# Fitting a nanobody to a LuxR-type domain, one change at a time

The target is an HTH luxR-type domain-containing protein from an unclassified member of Candidatus Gastranaerophilales, possibly one domain of a longer chain. Domains of this family typically bind DNA through a helix-turn-helix.

Target sequence: MLGHEITNVKRENSKSILTGRELEYLSLASIGCENKMIGTILTVSKATVKKTFETVFVKLHARNRAHAVTIAFVHNILSEEIIRNITDKYSEKLQKYFYQD

The site discussed here is mostly helical. It includes greasy residues such as Ile31, Val69, Phe73, Ile83 and Phe98, charged ones such as Arg65, Glu80 and Arg84, and a loop from Gly32 to Glu34. The chain's end, around Tyr99 to Asp101, completes it.

The binder is a nanobody, which meets its target mainly through three loops: CDR1, CDR2 and CDR3. Residues are numbered sequentially along each chain shown.

Starting binder sequence: QVQLVESGGGLVQAGGSLRLSCAASGFTFGINLVRWYRQAPGKEREWVAAILAFLGITYYADSVKGRFTISRDNAKNTVYLQMNSLKPEDTAVYYCNVLAAGDDDSTEHYWGQGTQVTVSA

Computed backbone of the complex, before any changes:
Amino acid sequence: MLGHEITNVKRENSKSILTGRELEYLSLASIGCENKMIGTILTVSKATVKKTFETVFVKLHARNRAHAVTIAFVHNILSEEIIRNITDKYSEKLQKYFYQD
Amino acid sequence: QVQLVESGGGLVQAGGSLRLSCAASGFTFGINLVRWYRQAPGKEREWVAAILAFLGITYYADSVKGRFTISRDNAKNTVYLQMNSLKPEDTAVYYCNVLAAGDDDSTEHYWGQGTQVTVSA
């Protein structure tokens, strides 16, 4: 059962409120990246970043970015582990563009 | 209101050590990026180190790696910069900087007033 049901775990994770990509946007915002910086790190336009956050706000019933971050932590949608994994994934760009800015 | 207060600067001979503190009031360090910068007279501000305070993940400029250590004490709401093996070129005013997500696509920047570090030969 367990060996064949890893797909079910992935399907349950896809039921989460935010997609993996949306978690990347929110994680970068949580550490202080503004939309322009998020666009630089994720290689997307500032307009795409804004549109993505509009979707995230609807999904989380959030009034703004700071509220979305708070909701996400309270409900364990964001966590230390998630943010660590994402900052590790983009560590070279974060060091080049964000941490030194 | 948010305030950041740096302390711990002073005069030290080359090879010596100092520990800088950045204490926050009106704000609790969380998942925010906290950074140390320094500025020597007549030079541009230079990034030194960063910590994601909640996560304890640290980053350093190449010029200070192995000599400086950034850390936090959550109980005291304070970030530290331990500076060892100090060199005259480390002489500067050191500033603490904190970033927080704003209400829109902006980022809030908070700066301390700075603390002087002077390293004599």

Structures and outcomes alike are computed, taken from a model's judgement of the interface, and nothing here is measured. The starting design has no reliably predicted placement on the target. It serves as the first current lead, and each variant is compared with the lead of its moment.

## R35E with D103N

Is it true, as a colleague thinks, that changing Arg35 in CDR1 to Glu and Asp103 in CDR3 to Asn makes the binder hold the target more poorly than the current lead? Yes, the prediction agrees with your colleague: binding is weaker, and the lead stays as it is. R35E swaps a positive charge for a negative one, while D103N removes a negative charge. Neither the old nor the new residues have a dependable position against the target, so the contacts cannot explain the result.

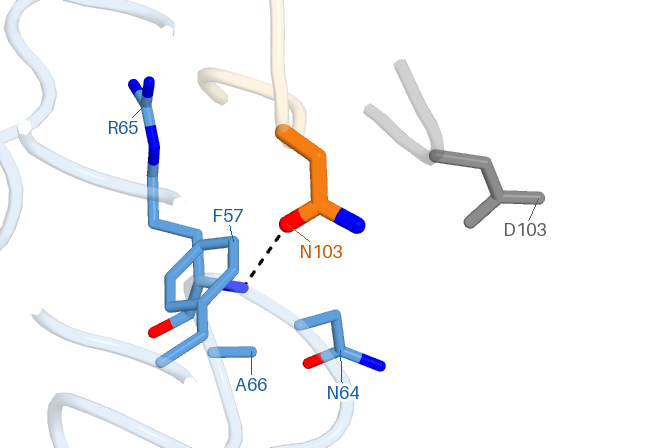
Close-up of D103N, the old side chain in gray, the new one in orange and the target's Phe57, Asn64, Arg65 and Ala66 in blue, with the old binder laid onto the new pose. Only one of the repeated predictions is pictured each time, with dashes for its possible hydrogen bonds; the text counts only contacts that most of the models share.

## I57V with D105M

Does the binder become less sticky toward the target with I57V in CDR2 and D105M in CDR3? Yes, it is predicted to be less sticky, and the current lead is kept. I57V trims a greasy side chain slightly. D105M is the bigger change in character, trading a negative charge for a long, uncharged side chain. With no trustworthy placement before or after, the cause stays open.

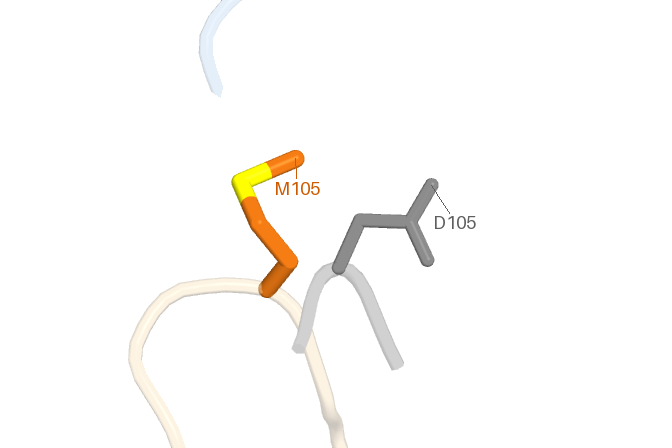
Close-up of D105M, with the old binder laid onto the new pose and no target residue close enough to be drawn.

## I57F with L99E

What happens to binding if we go with I57F in CDR2 and L99E in CDR3? It gets weaker, according to the prediction, so the lead does not change. I57F puts an aromatic ring where a branched greasy chain was, and L99E puts a negative charge where leucine was. Once more the model settles on no firm placement for either version, and the two mutations cannot be told apart.

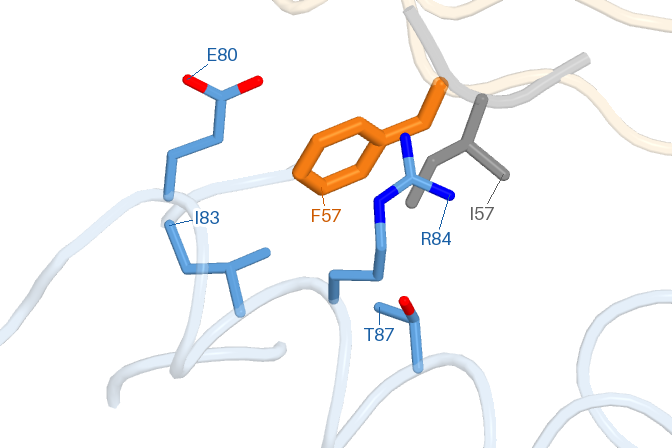
Close-up of I57F with the target's Glu80, Ile83, Arg84 and Thr87.

## N32W with L52P

A colleague expects the variant with N32W in CDR1 and L52P in CDR2 to bind more poorly than the current lead. Is that so? No, it is predicted to bind more strongly, and it becomes the current lead. The binder now has a defined place on the target. Trp32 packs against Ser30, Gly32, Arg65, Ala66 and Val69, and Pro52 rests on Ile31. A likely reason is that tryptophan's large aromatic surface can cover more of the target than asparagine could. The mutations arrive together, though, so neither can claim the gain alone.

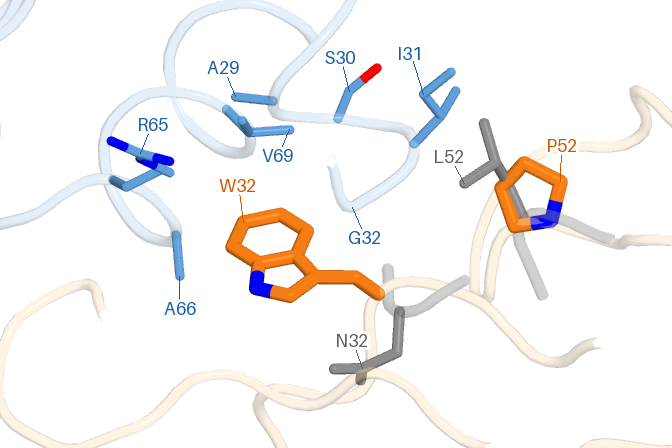
Close-up of N32W and L52P with the target's Ala29, Ser30, Ile31, Gly32, Arg65, Ala66 and Val69, the old binder laid onto the new pose.

## P52G with F54R

With P52G and F54R, both in CDR2, is the binder less sticky? Yes, much less so by prediction, and the lead stands. In the lead, Pro52 packs on Ile31 and Phe54 packs on Val69 and Phe73. In the variant neither new residue has a reliable position. The charge on Arg54 probably suits greasy Val69 and Phe73 poorly, but glycine also gives up proline's side chain, so the loss may be shared.

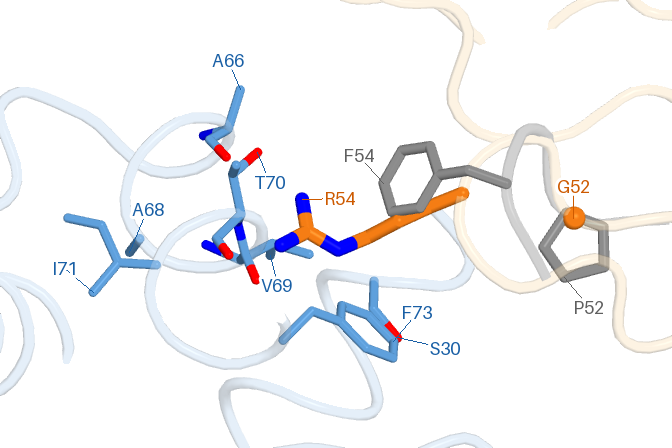
Close-up of F54R and P52G with the target's Ser30, Ala66, Ala68, Val69, Thr70, Ile71 and Phe73, the variant laid onto the earlier design's pose.

## A50F with F54Y

What becomes of binding with A50F and F54Y, again both in CDR2? It is predicted to weaken greatly, and the current lead is retained. Before the change, small Ala50 packs on Tyr99, and Phe54 covers Val69 and Phe73. Afterwards, neither position has a dependable contact. Phenylalanine is far larger than alanine, so crowding at position 50 is a plausible cause. F54Y, which adds only a polar hydroxyl, cannot be cleared or blamed from this pairing.

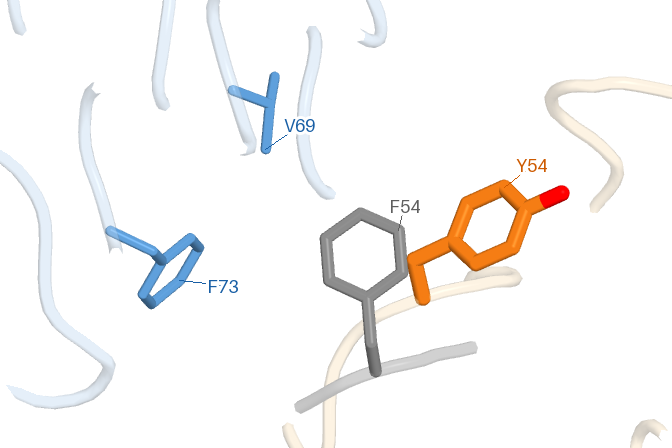
Close-up of F54Y with the target's Val69 and Phe73.

## L55V

Would you agree with a colleague that L55V in CDR2 makes a poorer binder than the current lead? No, the variant is predicted to bind more strongly, and it takes over as the lead. Leu55 packs on Phe73 and Ile83, whereas Val55 packs on Phe73 and Glu80. Elsewhere, the binder's Leu99 now packs on Gly32, and Thr107 gains a hydrogen bond to Glu34. This mutation is alone, so the gain belongs to it. Valine stays greasy while being smaller, which may let the surroundings settle better.

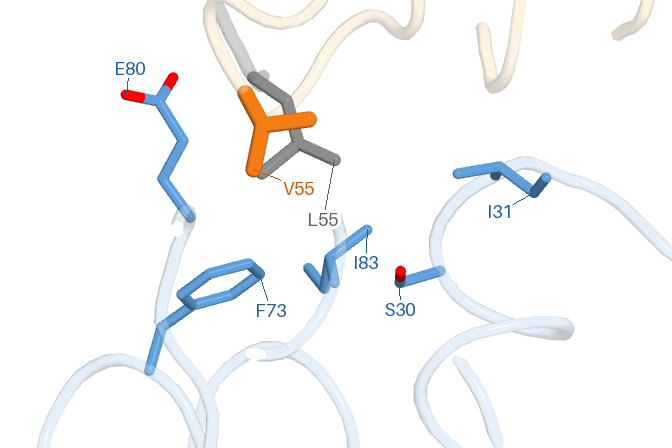
Close-up of L55V with the target's Ser30, Ile31, Phe73, Glu80 and Ile83.

## L33F with G56F

Does the binder lose stickiness when L33F in CDR1 is joined by G56F in CDR2? Yes, a great deal, by the model's reckoning, and the lead is unchanged. Leu33 had been packing on Phe98, and the backbone of Gly56 had been hydrogen-bonding to Glu80. Neither contact survives in a form that can be trusted. Both mutations add bulk, most dramatically at glycine, so poor fit is a reasonable inference, though which one does more harm is unknown.

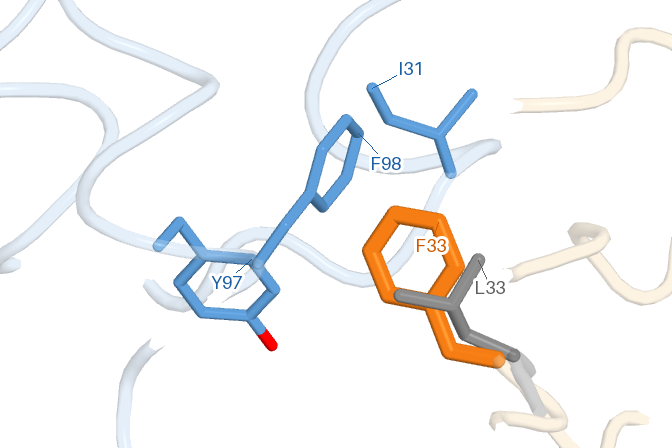
Close-up of L33F with the target's Ile31, Tyr97 and Phe98.

## L33P with L99F

What happens if we go with L33P in CDR1 and L99F in CDR3? Binding is predicted to be far weaker, and the variant is set aside. Here the binder shifts on the target. Leu33 leaves Phe98, and Pro33 packs on Ser30, Ile31 and Gly32 instead. Leu99 had touched Gly32 and Phe98; Phe99 packs on Gly32, Cys33, Glu34 and Arg65. Some contacts appear elsewhere, such as Arg35 on Phe98, but Trp32 loses its packing on Ser30, Gly32 and Val69. That loss of aromatic cover may outweigh the new contacts.

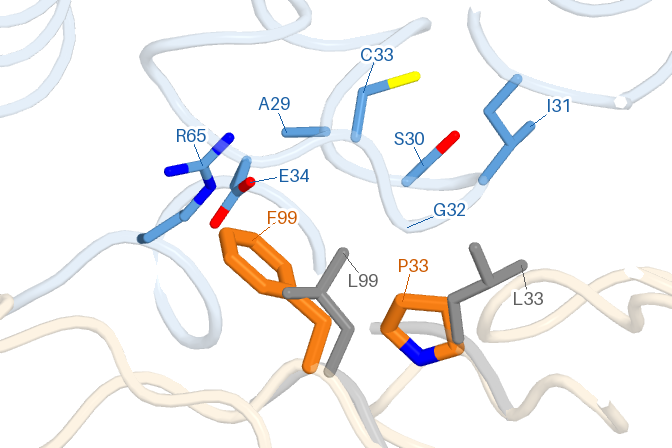
Close-up of L99F and L33P with the target's Ala29, Ser30, Ile31, Gly32, Cys33, Glu34 and Arg65, the old binder laid onto the new pose.

## R35W

Is a colleague correct that R35W, in CDR1, binds more poorly than the current lead? Yes, and by a wide margin in the prediction, so the lead remains. The side chain of Arg35 hydrogen-bonds to the backbone of Phe98, near the target's end. Trp35 has no dependable contact. Tryptophan is bulky and lacks arginine's positive charge, which probably makes it a poor stand-in. Since nothing else changes, the loss can be assigned to this position.

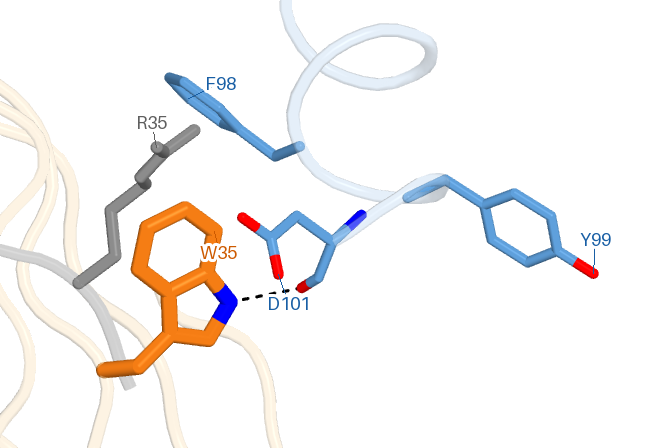
Close-up of R35W with the target's Phe98, Tyr99 and Asp101.

## I57G

Is the binder less sticky with I57G in CDR2? Yes, it is predicted to be much less sticky, and the current lead holds its place. Ile57 packs on Glu80, Ile83 and Arg84. Gly57 keeps no lasting contact with the target, as expected of a residue without a side chain to offer. Leu33, Trp47 and Ala50 all pick up contacts with Tyr99, yet these do not make up for the loss. This mutation also stands alone, so the prediction points directly at Ile57.

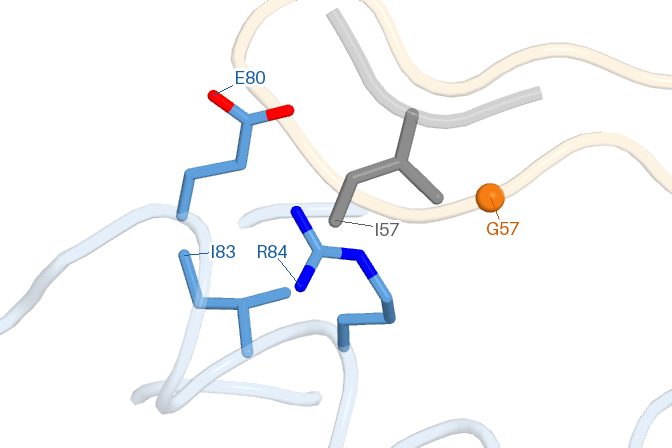
Close-up of I57G with the target's Glu80, Ile83 and Arg84.

## V55A with T107E

How does binding respond to V55A in CDR2 together with T107E in CDR3? It drops sharply in the prediction, and the variant goes no further. Val55 packs on Phe73 and Glu80. Thr107 packs on Glu34 and hydrogen-bonds to it, including through its own backbone. None of this is reliably retained. A glutamate at 107 would bring a second negative charge close to Glu34, so repulsion is a likely contributor, but the trimming of Val55 may matter too.

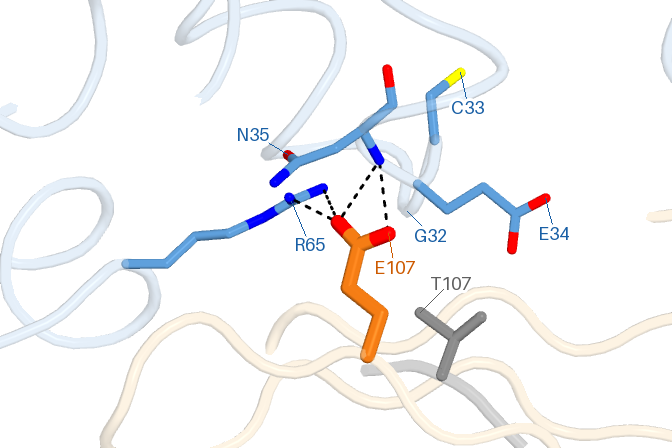
Close-up of T107E with the target's Gly32, Cys33, Glu34, Asn35 and Arg65.

## I57E with T107Y

A colleague believes that I57E in CDR2 plus T107Y in CDR3 gives a weaker binder than the current lead. Is this true? Yes, far weaker, as predicted, and the lead is untouched. Ile57 loses its packing on Glu80, Ile83 and Arg84, and Thr107 loses its packing and hydrogen bonds at Glu34. Glu57 puts a negative charge near Glu80 and replaces a greasy side chain, which probably hurts. The much larger Tyr107 could also be at fault, and the pairing cannot separate them.

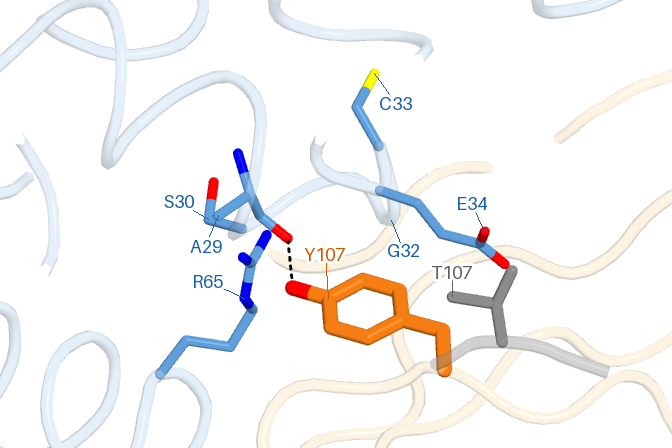
Close-up of T107Y with the target's Ala29, Ser30, Gly32, Cys33, Glu34 and Arg65.

## L33I with L99S

Do L33I in CDR1 and L99S in CDR3 leave the binder less sticky? Yes, considerably less by prediction, and the lead carries on. Leu33 packs on Phe98, but Ile33 makes only glancing contact with Ile31, Gly32 and Phe98. Leu99 packs on Gly32 and Phe98, while Ser99 holds on to nothing for long. The binder also shifts, and Trp32 loses its packing on Ser30 and Gly32. Serine is small and polar, so it probably cannot replace leucine's greasy contact, though L33I may share the blame.

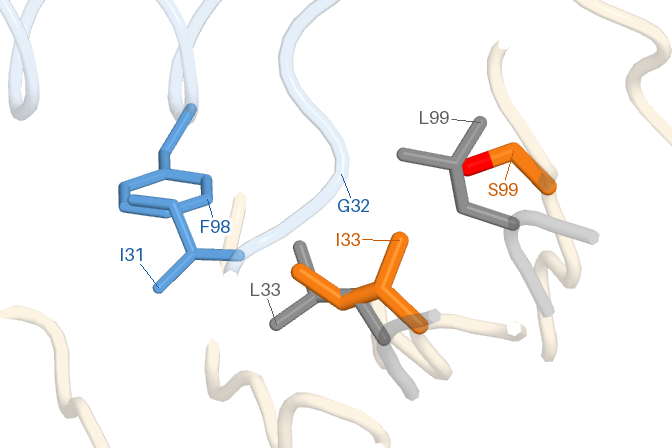
Close-up of L33I and L99S with the target's Ile31, Gly32 and Phe98.

## G56K with T107S

What do G56K in CDR2 and T107S in CDR3 do to binding? They are predicted to weaken it, and the current lead stays. The interface itself changes little. Lys56 keeps the backbone hydrogen bond to Glu80, and Ser107 keeps its packing and backbone hydrogen bond at Glu34. Thr107's other hydrogen bond to Glu34 disappears, while Trp47, Ala50 and Val55 gain contacts. On balance, the contacts do not clearly explain the decline.

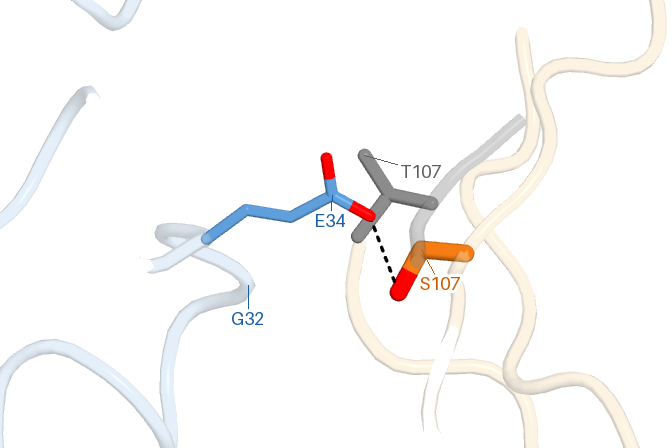
Close-up of T107S with the target's Gly32 and Glu34.

## A53F with T107H

Is a colleague right to expect poorer binding than the current lead from A53F in CDR2 with T107H in CDR3? No, stronger binding is predicted, and this variant becomes the current lead. Neither Ala53 nor Phe53 keeps a steady contact with the target. His107 retains the backbone hydrogen bond to Glu34, packs on Gly32 and Glu34, and adds a side-chain hydrogen bond to the backbone of Gly32. Leu99 lets go of Gly32, and Asp105 loses a hydrogen bond to the backbone of Arg65. Histidine's larger, polar ring may explain the gain, but A53F is not excluded as a contributor.

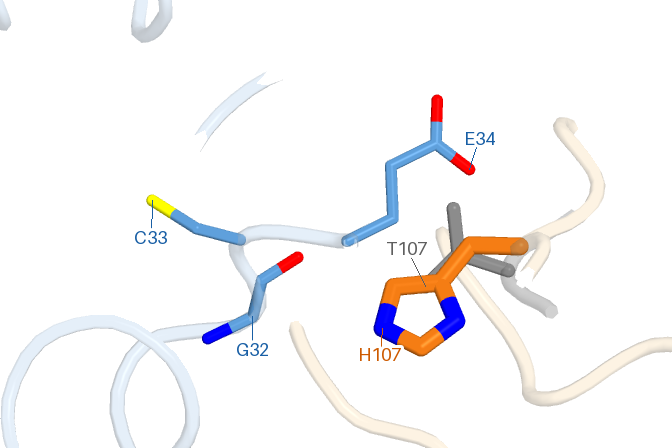
Close-up of T107H with the target's Gly32, Cys33 and Glu34.

## L33V with F54I

If L33V in CDR1 and F54I in CDR2 are made together, is the binder less sticky? Yes, very much so in the prediction, and the lead survives. Leu33 packs on Phe98, but Val33 packs on Ile31. Phe54 packs on Ala66 and Val69, but Ile54 packs on Phe73. Trp32 also loses Ala29, Ser30 and Gly32, while the binder's Phe29 and Ile31 gain contacts. Both replacements are greasy but smaller, so size may be what is missing.

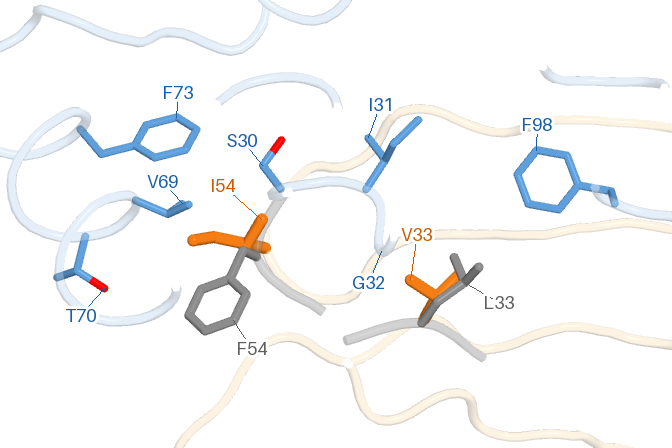
Close-up of F54I and L33V with the target's Ser30, Ile31, Gly32, Val69, Thr70, Phe73 and Phe98.

## W32Q

What happens to binding with W32Q in CDR1? It gets weaker, the model predicts, and the current lead is kept. Trp32 packs on Ala29, Ser30, Gly32, Arg65, Ala66 and Val69. Gln32 only grazes Ala29, Ile31 and Gly32. Nearby, Phe54 loses Ala66 and Val69, and Val55 loses Ser30. Glutamine is smaller, polar and not aromatic, so it probably cannot provide the same cover. With no other mutation present, the decline traces to Trp32.

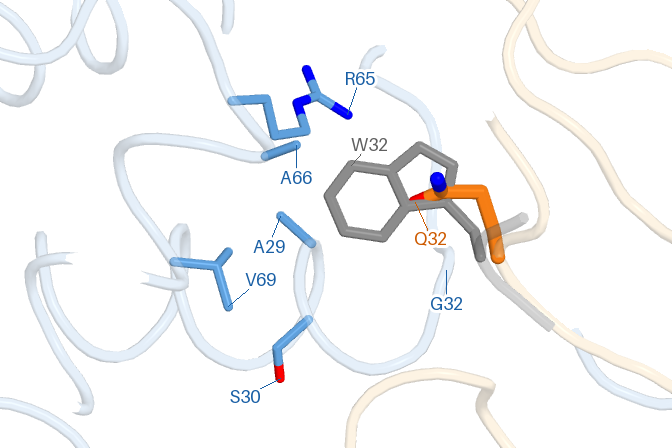
Close-up of W32Q with the target's Ala29, Ser30, Gly32, Arg65, Ala66 and Val69.

## The overall best design

The best design is the A53F and T107H variant, which also carries N32W, L52P and L55V. It is predicted to bind far better than the starting design, with a confidently modelled interface.

Final binder sequence: QVQLVESGGGLVQAGGSLRLSCAASGFTFGIWLVRWYRQAPGKEREWVAAIPFFVGITYYADSVKGRFTISRDNAKNTVYLQMNSLKPEDTAVYYCNVLAAGDDDSHEHYWGQGTQVTVSA

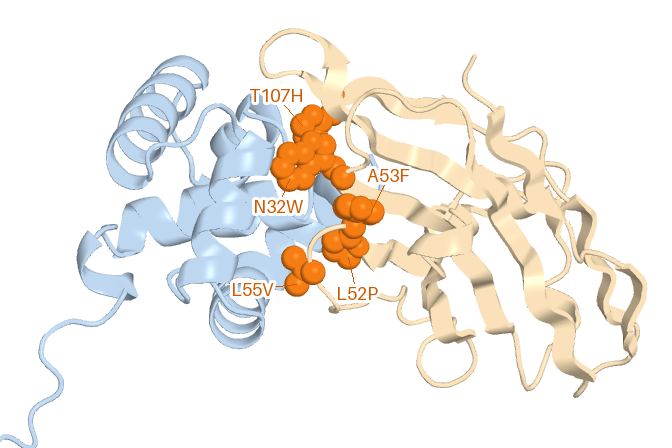
The whole final complex, target in pale blue and binder in pale orange, with the side chains that differ from the start as orange spheres.

## What this target wants from a binder

The predictions favor a broad, greasy contact centered on CDR1 and CDR2. Position 32 wants a large aromatic: tryptophan covers the patch from Ala29 to Val69, and replacing it with glutamine costs binding by itself. Position 57 wants a greasy side chain against Glu80, Ile83 and Arg84. Glycine alone fails badly there, while valine, phenylalanine and glutamate were only tested beside other changes.

Position 55 favors valine over leucine, a clean comparison; alanine looks unpromising but came with T107E. Phenylalanine at 54 suits Ala66 and Val69, and variants with arginine, tyrosine or isoleucine there all fare much worse, always with a partner mutation. The same caution applies to Leu33 beside Phe98, where four replacements fail in company, and to Leu99, where three do. Proline at 52 appears in the best design, but its own share is unproven.

Polar contacts matter at particular spots. Arg35 reaches the backbone near the target's end, and tryptophan cannot replace it. Near Gly32 and Glu34, histidine at 107 is the favored choice so far, while variants with glutamate, tyrosine or serine there lose ground, again never alone. Gly56 offers a backbone hydrogen bond to Glu80, and neither variant that changes it is an improvement.

What to avoid, as far as these predictions go, is stripping away greasy side chains at the core, placing negative charge near Glu34 or Glu80, and counting new contacts as progress when Trp32 loses its hold.